Interface edits in a nanobody designed against a Clostridium botulinum NUMOD4 domain-containing protein

The starting design was a nanobody that sat with its CDR2 and nearby framework against strands and loops of a NUMOD4 domain-containing protein from Clostridium botulinum. All structures, and every judgment of whether an edit strengthened or weakened binding, were computed rather than measured.

Target sequence: MNEIWKEIDGFRNIYYISNLGRVLSFKKIKNGKVMQGTIDKDGYMQVGLTNKKGKKFKKKIHRLVTKVFIPNPNNLPQVNHIDGNKLNNNINNL

Starting nanobody sequence: DVQLQASGGGSVQAGGSLRLSCVASQNINSFKYIGWYRQVPGSQRERVALIWSGGSLYAGSVEGRFTISRDNAKNSIYLQMNNLKPEDSAVYYCRATGSSSYWGQGTQVTVSS

Here is the predicted structure of the unmutated complex.
Amino acid sequence: MNEIWKEIDGFRNIYYISNLGRVLSFKKIKNGKVMQGTIDKDGYMQVGLTNKKGKKFKKKIHRLVTKVFIPNPNNLPQVNHIDGNKLNNNINNL
Amino acid sequence: DVQLQASGGGSVQAGGSLRLSCVASQNINSFKYIGWYRQVPGSQRERVALIWSGGSLYAGSVEGRFTISRDNAKNSIYLQMNNLKPEDSAVYYCRATGSSSYWGQGTQVTVSS
Repeated sequence: MNEIWKEIDGFRNIYYISNLGRVLSFKKIKNGKVMQGTIDKDGYMQVGLTNKKGKKFKKKIHRLVTKVFIPNPNNLPQVNHIDGNKLNNNINNL
Repeated sequence: DVQLQASGGGSVQAGGSLRLSCVASQNINSFKYIGWYRQVPGSQRERVALIWSGGSLYAGSVEGRFTISRDNAKNSIYLQMNNLKPEDSAVYYCRATGSSSYWGQGTQVTVSS
């Protein structure tokens, strides 16, 4: 499966999300860096993102992946991990 | 030292197309990232498109309209810009990044409404 990257809304020129559940950061200059992320209390993978004004956000990776890569015409609020592994945010598992 | 020569800028009506070219003085395969940036007066340069061995990425504002490509035999990278909008008006720079980062001189793109 080829990895596809798209810009994360609200973080222009800073962060990109891939269809494999990876987040690329250009917050530190010049070279992009794949972020490690952390696990929230419910077992979901999250990343801390900082916008251009310095405001910090915590974002769930599974929600970023589905928002960007899956059309959701019914605007459903829930995202399921097909294999039950909340750390597996490959688009094929959501 | 690496030199990058950008060209292909000009004036075009909204909805039009332009193709930018950037020729490197050495083998472009030696760089981790090669890309296009743009700058309007009074703003920081912003990344428009980037290409590397693992893929490519685009600014959200140009996705679906711009395509980055490379021709290794000619040591060249290109930015095909379709459906241009006035907000795409800027000086465009090519950049090559490896152990160091190198910039081309800018080429002006002006899009009239």

Numbering is sequential along each chain, not an antibody scheme, and residues are the binder's unless marked as the target's. In CDR2, L50 lay against target F26, W52 against target W5, and L57 against target Y16 and F26. The framework supplied mostly polar contacts. E46 formed a salt bridge with target R12, which also lay near the like-charged R38. R47 hydrogen-bonded with target N13 and rested on target F26, and the G60 backbone hydrogen-bonded to target E7.

The first design, W52Y+G55S+L57V, was expected to be a much stronger binder than the start. Y52 met target L24 and V34, whereas the tryptophan had met target W5. The shorter V57 kept target Y16 and traded target F26 for target W5. S55 added a hydrogen bond to the backbone of target E3, where glycine had made no lasting contact. Smaller side chains at 52 and 57 may have seated CDR2 better, though no edit was isolated. This design became the current lead.

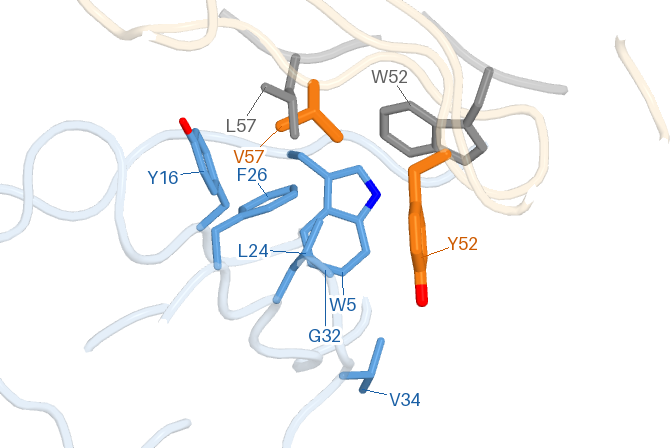
L57V and W52Y near target W5, Y16, L24 and V34, with old side chains gray, new ones orange and target residues blue. In every panel, a dashed line is a polar contact in that particular model; some don't hold up in repeat predictions, and the text doesn't count them.

L50Q+Y52D+V57Y was strongly disfavored by the calculation, and the binder could not be placed reliably. In the lead, L50 and Y52 covered target F26 and the target L24/V34 patch, respectively. Glutamine and aspartate probably suited these nonpolar surfaces poorly, and tyrosine may have crowded the valine's site.

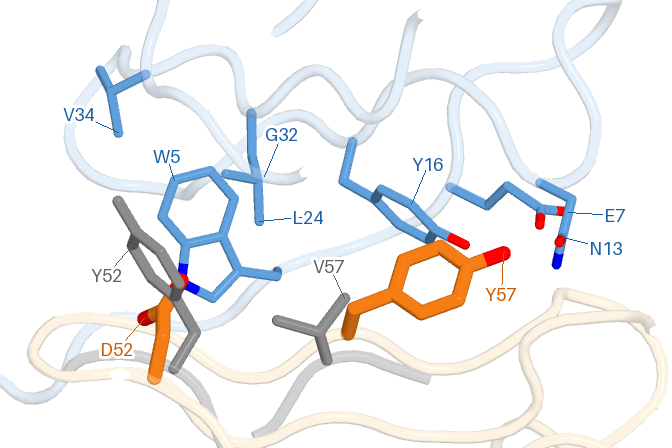
Y52D and V57Y, laid onto the earlier pose, near target W5, Y16, L24 and V34.

With Y52V+S56R+Y58W, predicted binding was much weaker. No dependable pose emerged. Valine may have been too short to reach target L24 and V34 as Y52 had. The other edits added bulk where S56 had grazed target W5 and Y58 had grazed target E7 and Y16.

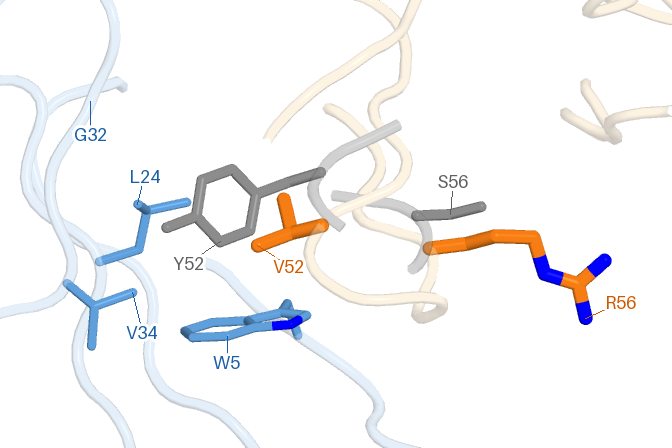
Y52V and S56R beside target W5, L24, G32 and V34.

K32I+Y52W+S56P was expected to hurt considerably, and left the binding mode uncertain. In the lead, CDR1 residue K32 hydrogen-bonded to the backbone of target G32, which an isoleucine side chain cannot do. The larger tryptophan may also have disturbed the fit against target L24 and V34.

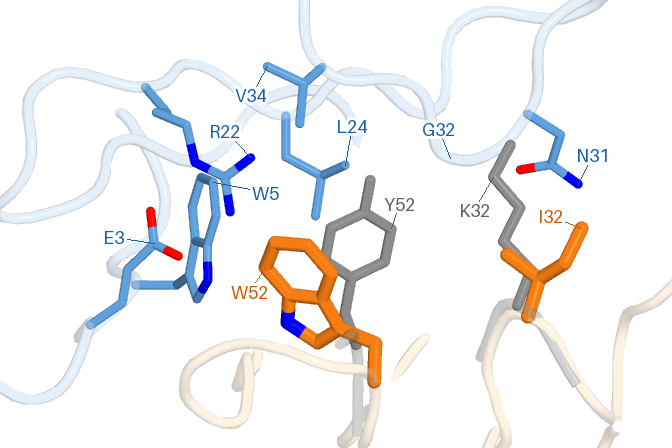
Y52W and K32I, laid onto the earlier pose, near target W5, L24, G32 and V34.

Y33F+Y52D+R95N was predicted to be highly deleterious and gave no trustworthy complex. Y33 had rested on target F26 and N31, and R95 had only brushed the latter. Phenylalanine kept the ring at 33, so the likelier cost was a carboxylate replacing Y52 beside nonpolar target L24 and V34.

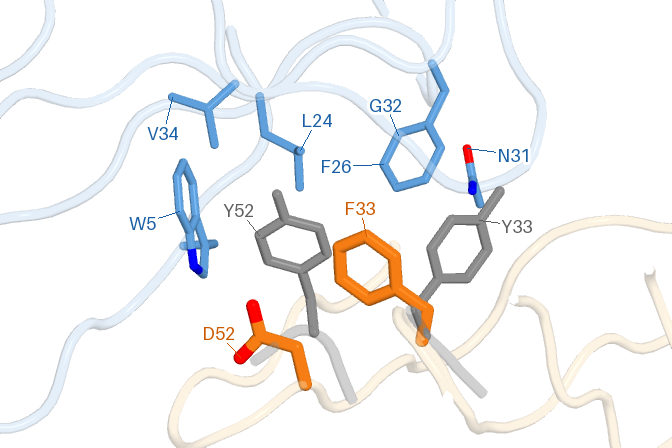
Y33F and Y52D with target L24, F26, N31 and V34.

The calculation favored K32T+S56P+T97N. T32 gave up the lysine's hydrogen bond to target G32, P56 grazed target W5 as serine had, and N97 in CDR3 made light contact with target N31, where threonine had had no steady partner. These contacts did not explain the gain, although proline may have stiffened CDR2 usefully. All three edits were carried into the current lead.

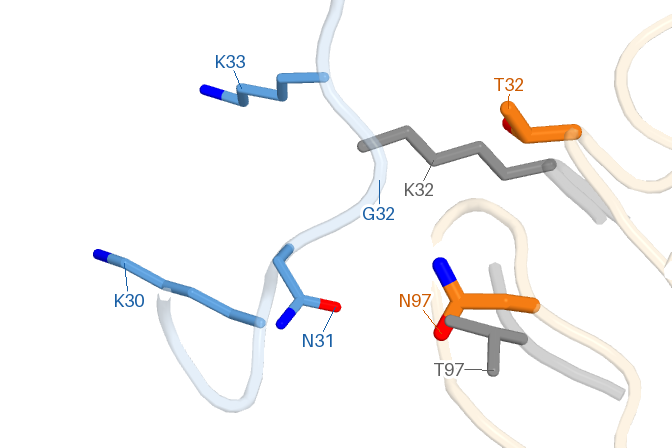
K32T and T97N near target K30, N31, G32 and K33.

Y33I+Y58K+A59W was expected to be a much weaker binder than this lead, and its placement was unresolved. It removed the Y33 ring from target F26 and put a charge and a bulky indole where Y58 and A59 had skimmed target E7 and Y16. That stretch may have had little room for tryptophan.

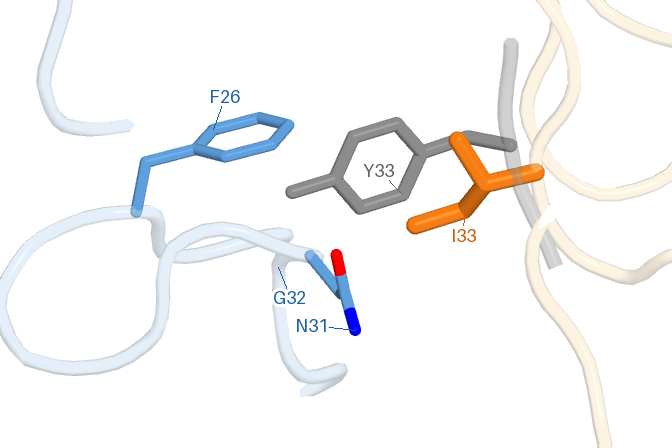
Y33I beside target F26, N31 and G32.

Predicted binding was weaker for L50Q+S55V+P56F. Q50 stayed on target F26 and added a hydrogen bond to the backbone of target N31. V55, lacking a hydroxyl, exchanged the bond to target E3 for contact with target W5, which F56, like proline, only grazed. Elsewhere, gains included a Y58 backbone bond to target Y16, but Y33 lost target F26, R47 no longer lay against target N13, and Y52 lost target L24. The losses apparently outweighed the gains.

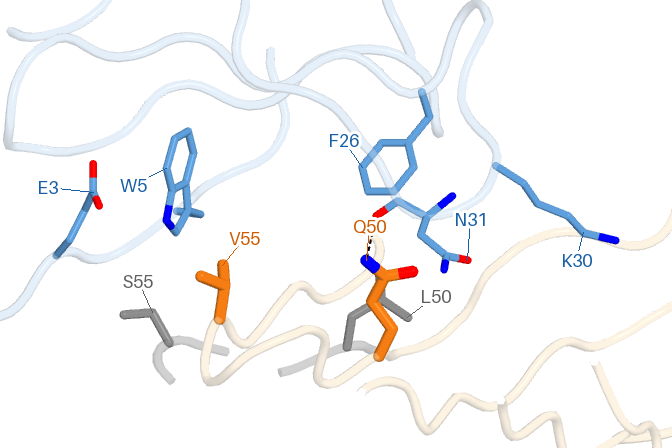
L50Q and S55V with target E3, W5, F26 and N31.

V57Y+Y58W+A59S was expected to hurt badly. The model found no reliable arrangement. V57 had nestled against target W5 and Y16, with Y58 and A59 lightly touching target E7 and Y16, so larger neighboring rings at 57 and 58 may have held this segment away from the target.

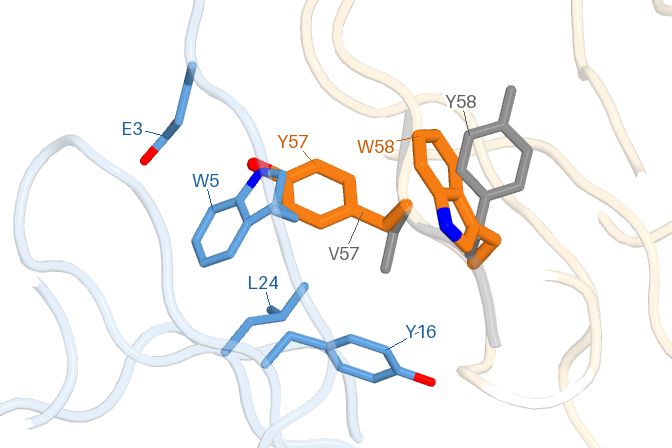
V57Y and Y58W, laid onto the earlier pose, near target E3, W5, Y16 and L24.

L50F+Y58I+A59D was strongly disfavored by the calculation. F50 reached beyond target F26 to target Y16 and L24, while I58 lost the tyrosine's light contacts. D59 gained a salt bridge with target R12 and a hydrogen bond to target N13, but also sat near the negative target E7. Framework residue E63 lost its packing against target K6. Charge repulsion and a disturbed fit around 58 may have cost more than the new contacts returned.

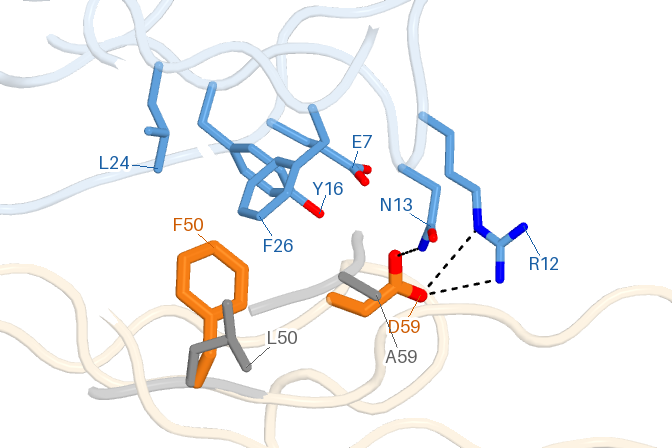
A59D and L50F among target E7, R12, N13, Y16, L24 and F26.

Y52W+S55G+V57L, which reversed the first design's edits, was predicted to bind much more weakly. W52 spread from target L24 onto target W5, F26, N31 and G32, L57 added target F26, and R95 hydrogen-bonded to target N31. However, G55 lost the bond to target E3, and Y33 came off target F26. The larger side chains may have displaced better interactions despite touching more of the target.

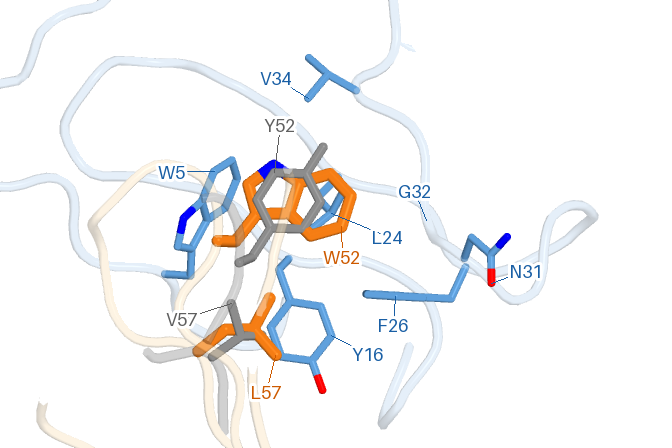
Y52W and V57L with target W5, Y16, L24, F26 and N31.

Y52R+V57I+S100N was predicted to be severely deleterious, with no credible pose. A flexible, charged arginine was probably a poor substitute for the ring on target L24, and isoleucine enlarged the side chain against target W5 and Y16. S100 had had no regular contact to lose.

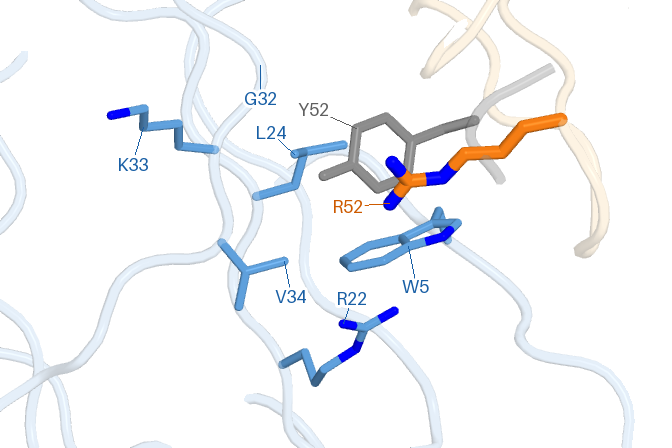
Y52R, laid onto the earlier pose, near target W5, R22, L24 and V34.

For S55Y+V57W+N97T, predicted binding was far weaker, and the complex was poorly defined. Large aromatics replaced the serine bonded to target E3 and the valine against target W5 and Y16, which suggested crowding. N97 had only brushed target N31.

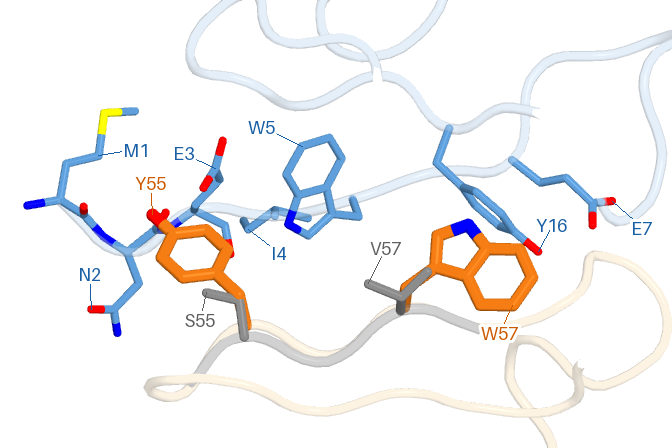
V57W and S55Y, laid onto the earlier pose, near target E3, W5, E7 and Y16.

Y52W+P56S+V57L was expected to be a much weaker binder. Its position on the target could not be settled. It restored starting residues where Y52 had met target L24 and P56 and V57 had lain by target W5. Because S55 remained, that serine appeared insufficient to sustain the lead's fit.

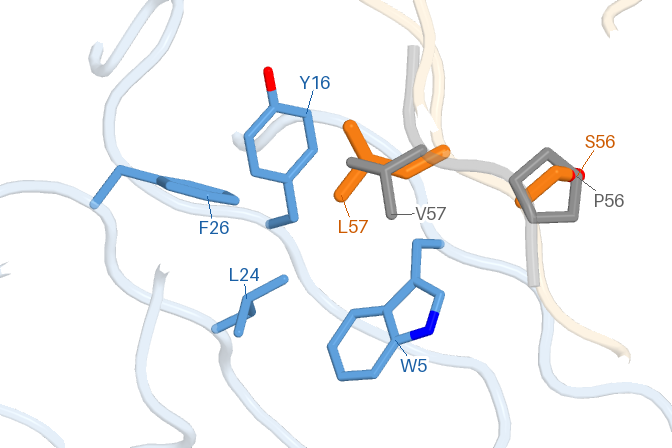
V57L and P56S beside target W5, Y16, L24 and F26.

Y33I+S55K+V57L was disfavored by the calculation. I33 touched target N31 instead of target F26, which L57 now reached. K55 hydrogen-bonded to target N2 in place of the serine's bond to target E3, and E63 lost its salt bridge with target K6. Any of these shifts could have contributed.

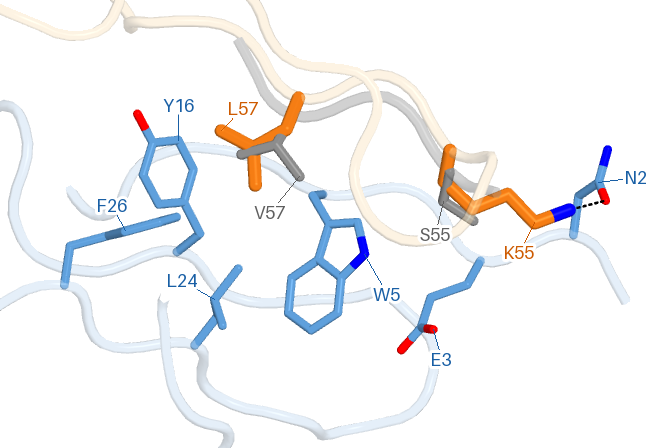
V57L and S55K with target N2, E3, W5, Y16 and F26.

Y52I+V57D+A59E was expected to hurt greatly and yielded no reliable structure. It took the tyrosine ring off target L24 and introduced carboxylates where V57 had met target W5 and Y16 and where A59 had approached target E7. Burying one charge and setting another beside a like charge were both plausible penalties.

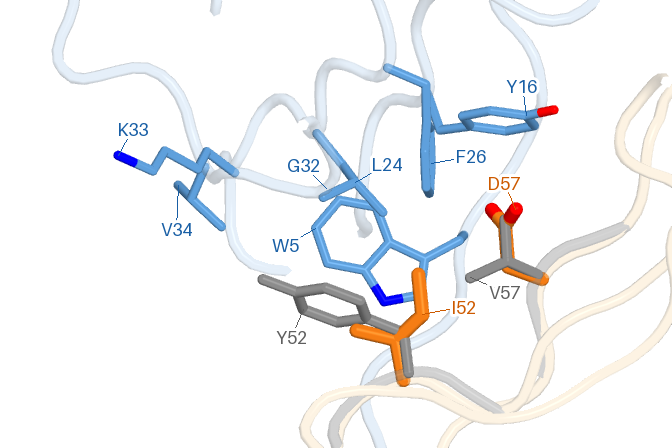
Y52I and V57D, laid onto the earlier pose, near target W5, Y16, L24 and V34.

L50G+R95S+G98Q was predicted to be beneficial. G50 gave up the leucine's contact with target F26, S95 had no steady partner, like the arginine before it, and Q98 newly grazed target N31. Elsewhere, T32 settled against target N31, Y52 against target V34 and P56 against target I4. R38 was no longer near target R12, though R47 lost its packing on target N13. Removing bulk may have let the binder reseat with less repulsion. These edits were kept.

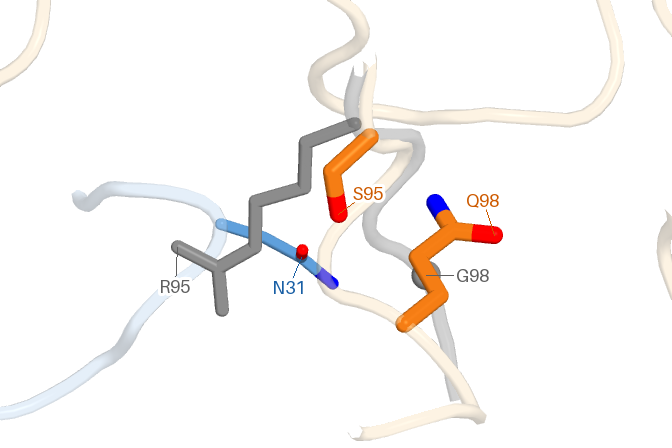
G98Q and R95S near target N31, with the old binder laid onto the new pose.

This last design was the best overall and was expected to be a much stronger binder than the start. It carried K32T+L50G+W52Y+G55S+S56P+L57V+R95S+T97N+G98Q, and its interface was modelled with confidence.

Final nanobody sequence: DVQLQASGGGSVQAGGSLRLSCVASQNINSFTYIGWYRQVPGSQRERVAGIYSGSPVYAGSVEGRFTISRDNAKNSIYLQMNNLKPEDSAVYYCSANQSSSYWGQGTQVTVSS

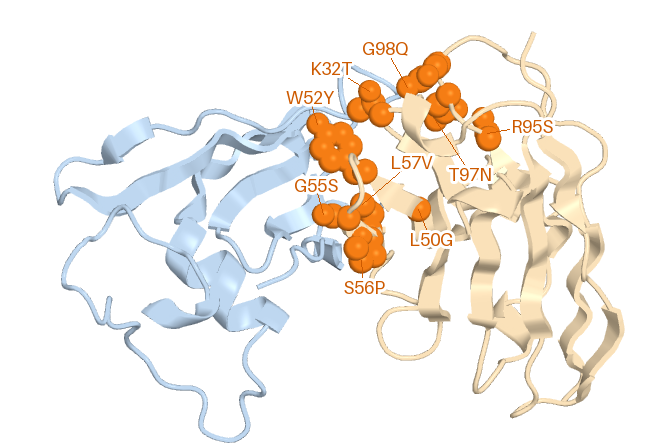
The final complex, with the target pale blue, the binder pale orange and side chains that differ from the start as orange spheres.

The predictions favored a binder whose CDR2 lay closely along a target strand, with backbone hydrogen bonds from P56 to target W5 and from Y58 to target W5 and E7. Although edits were never tested singly, the pattern pointed to tyrosine at 52 over target W5, L24, G32 and V34, a compact valine at 57 against target W5 and Y16, and a small serine at 55 beside target E3. P56 and Y58 also covered target I4, and the Y33 ring covered target F26 and N31. Around this core, E46 and E63 formed salt bridges with target R12 and K6, respectively, R47 hydrogen-bonded to target N13 and Y16, and the G60 backbone bonded to target E7. Positions 50 and 95 did not need large side chains.

The calculation disfavored every design that replaced Y52, V57, S55, Y33, Y58 or A59. The choices to avoid appeared to be charge on the nonpolar patch at 52 or 57, extra bulk at 55 or 57, and an acid at 59 near target E7. Overall, the predictions favored a close CDR2 fit over larger side chains that simply touched more of the target.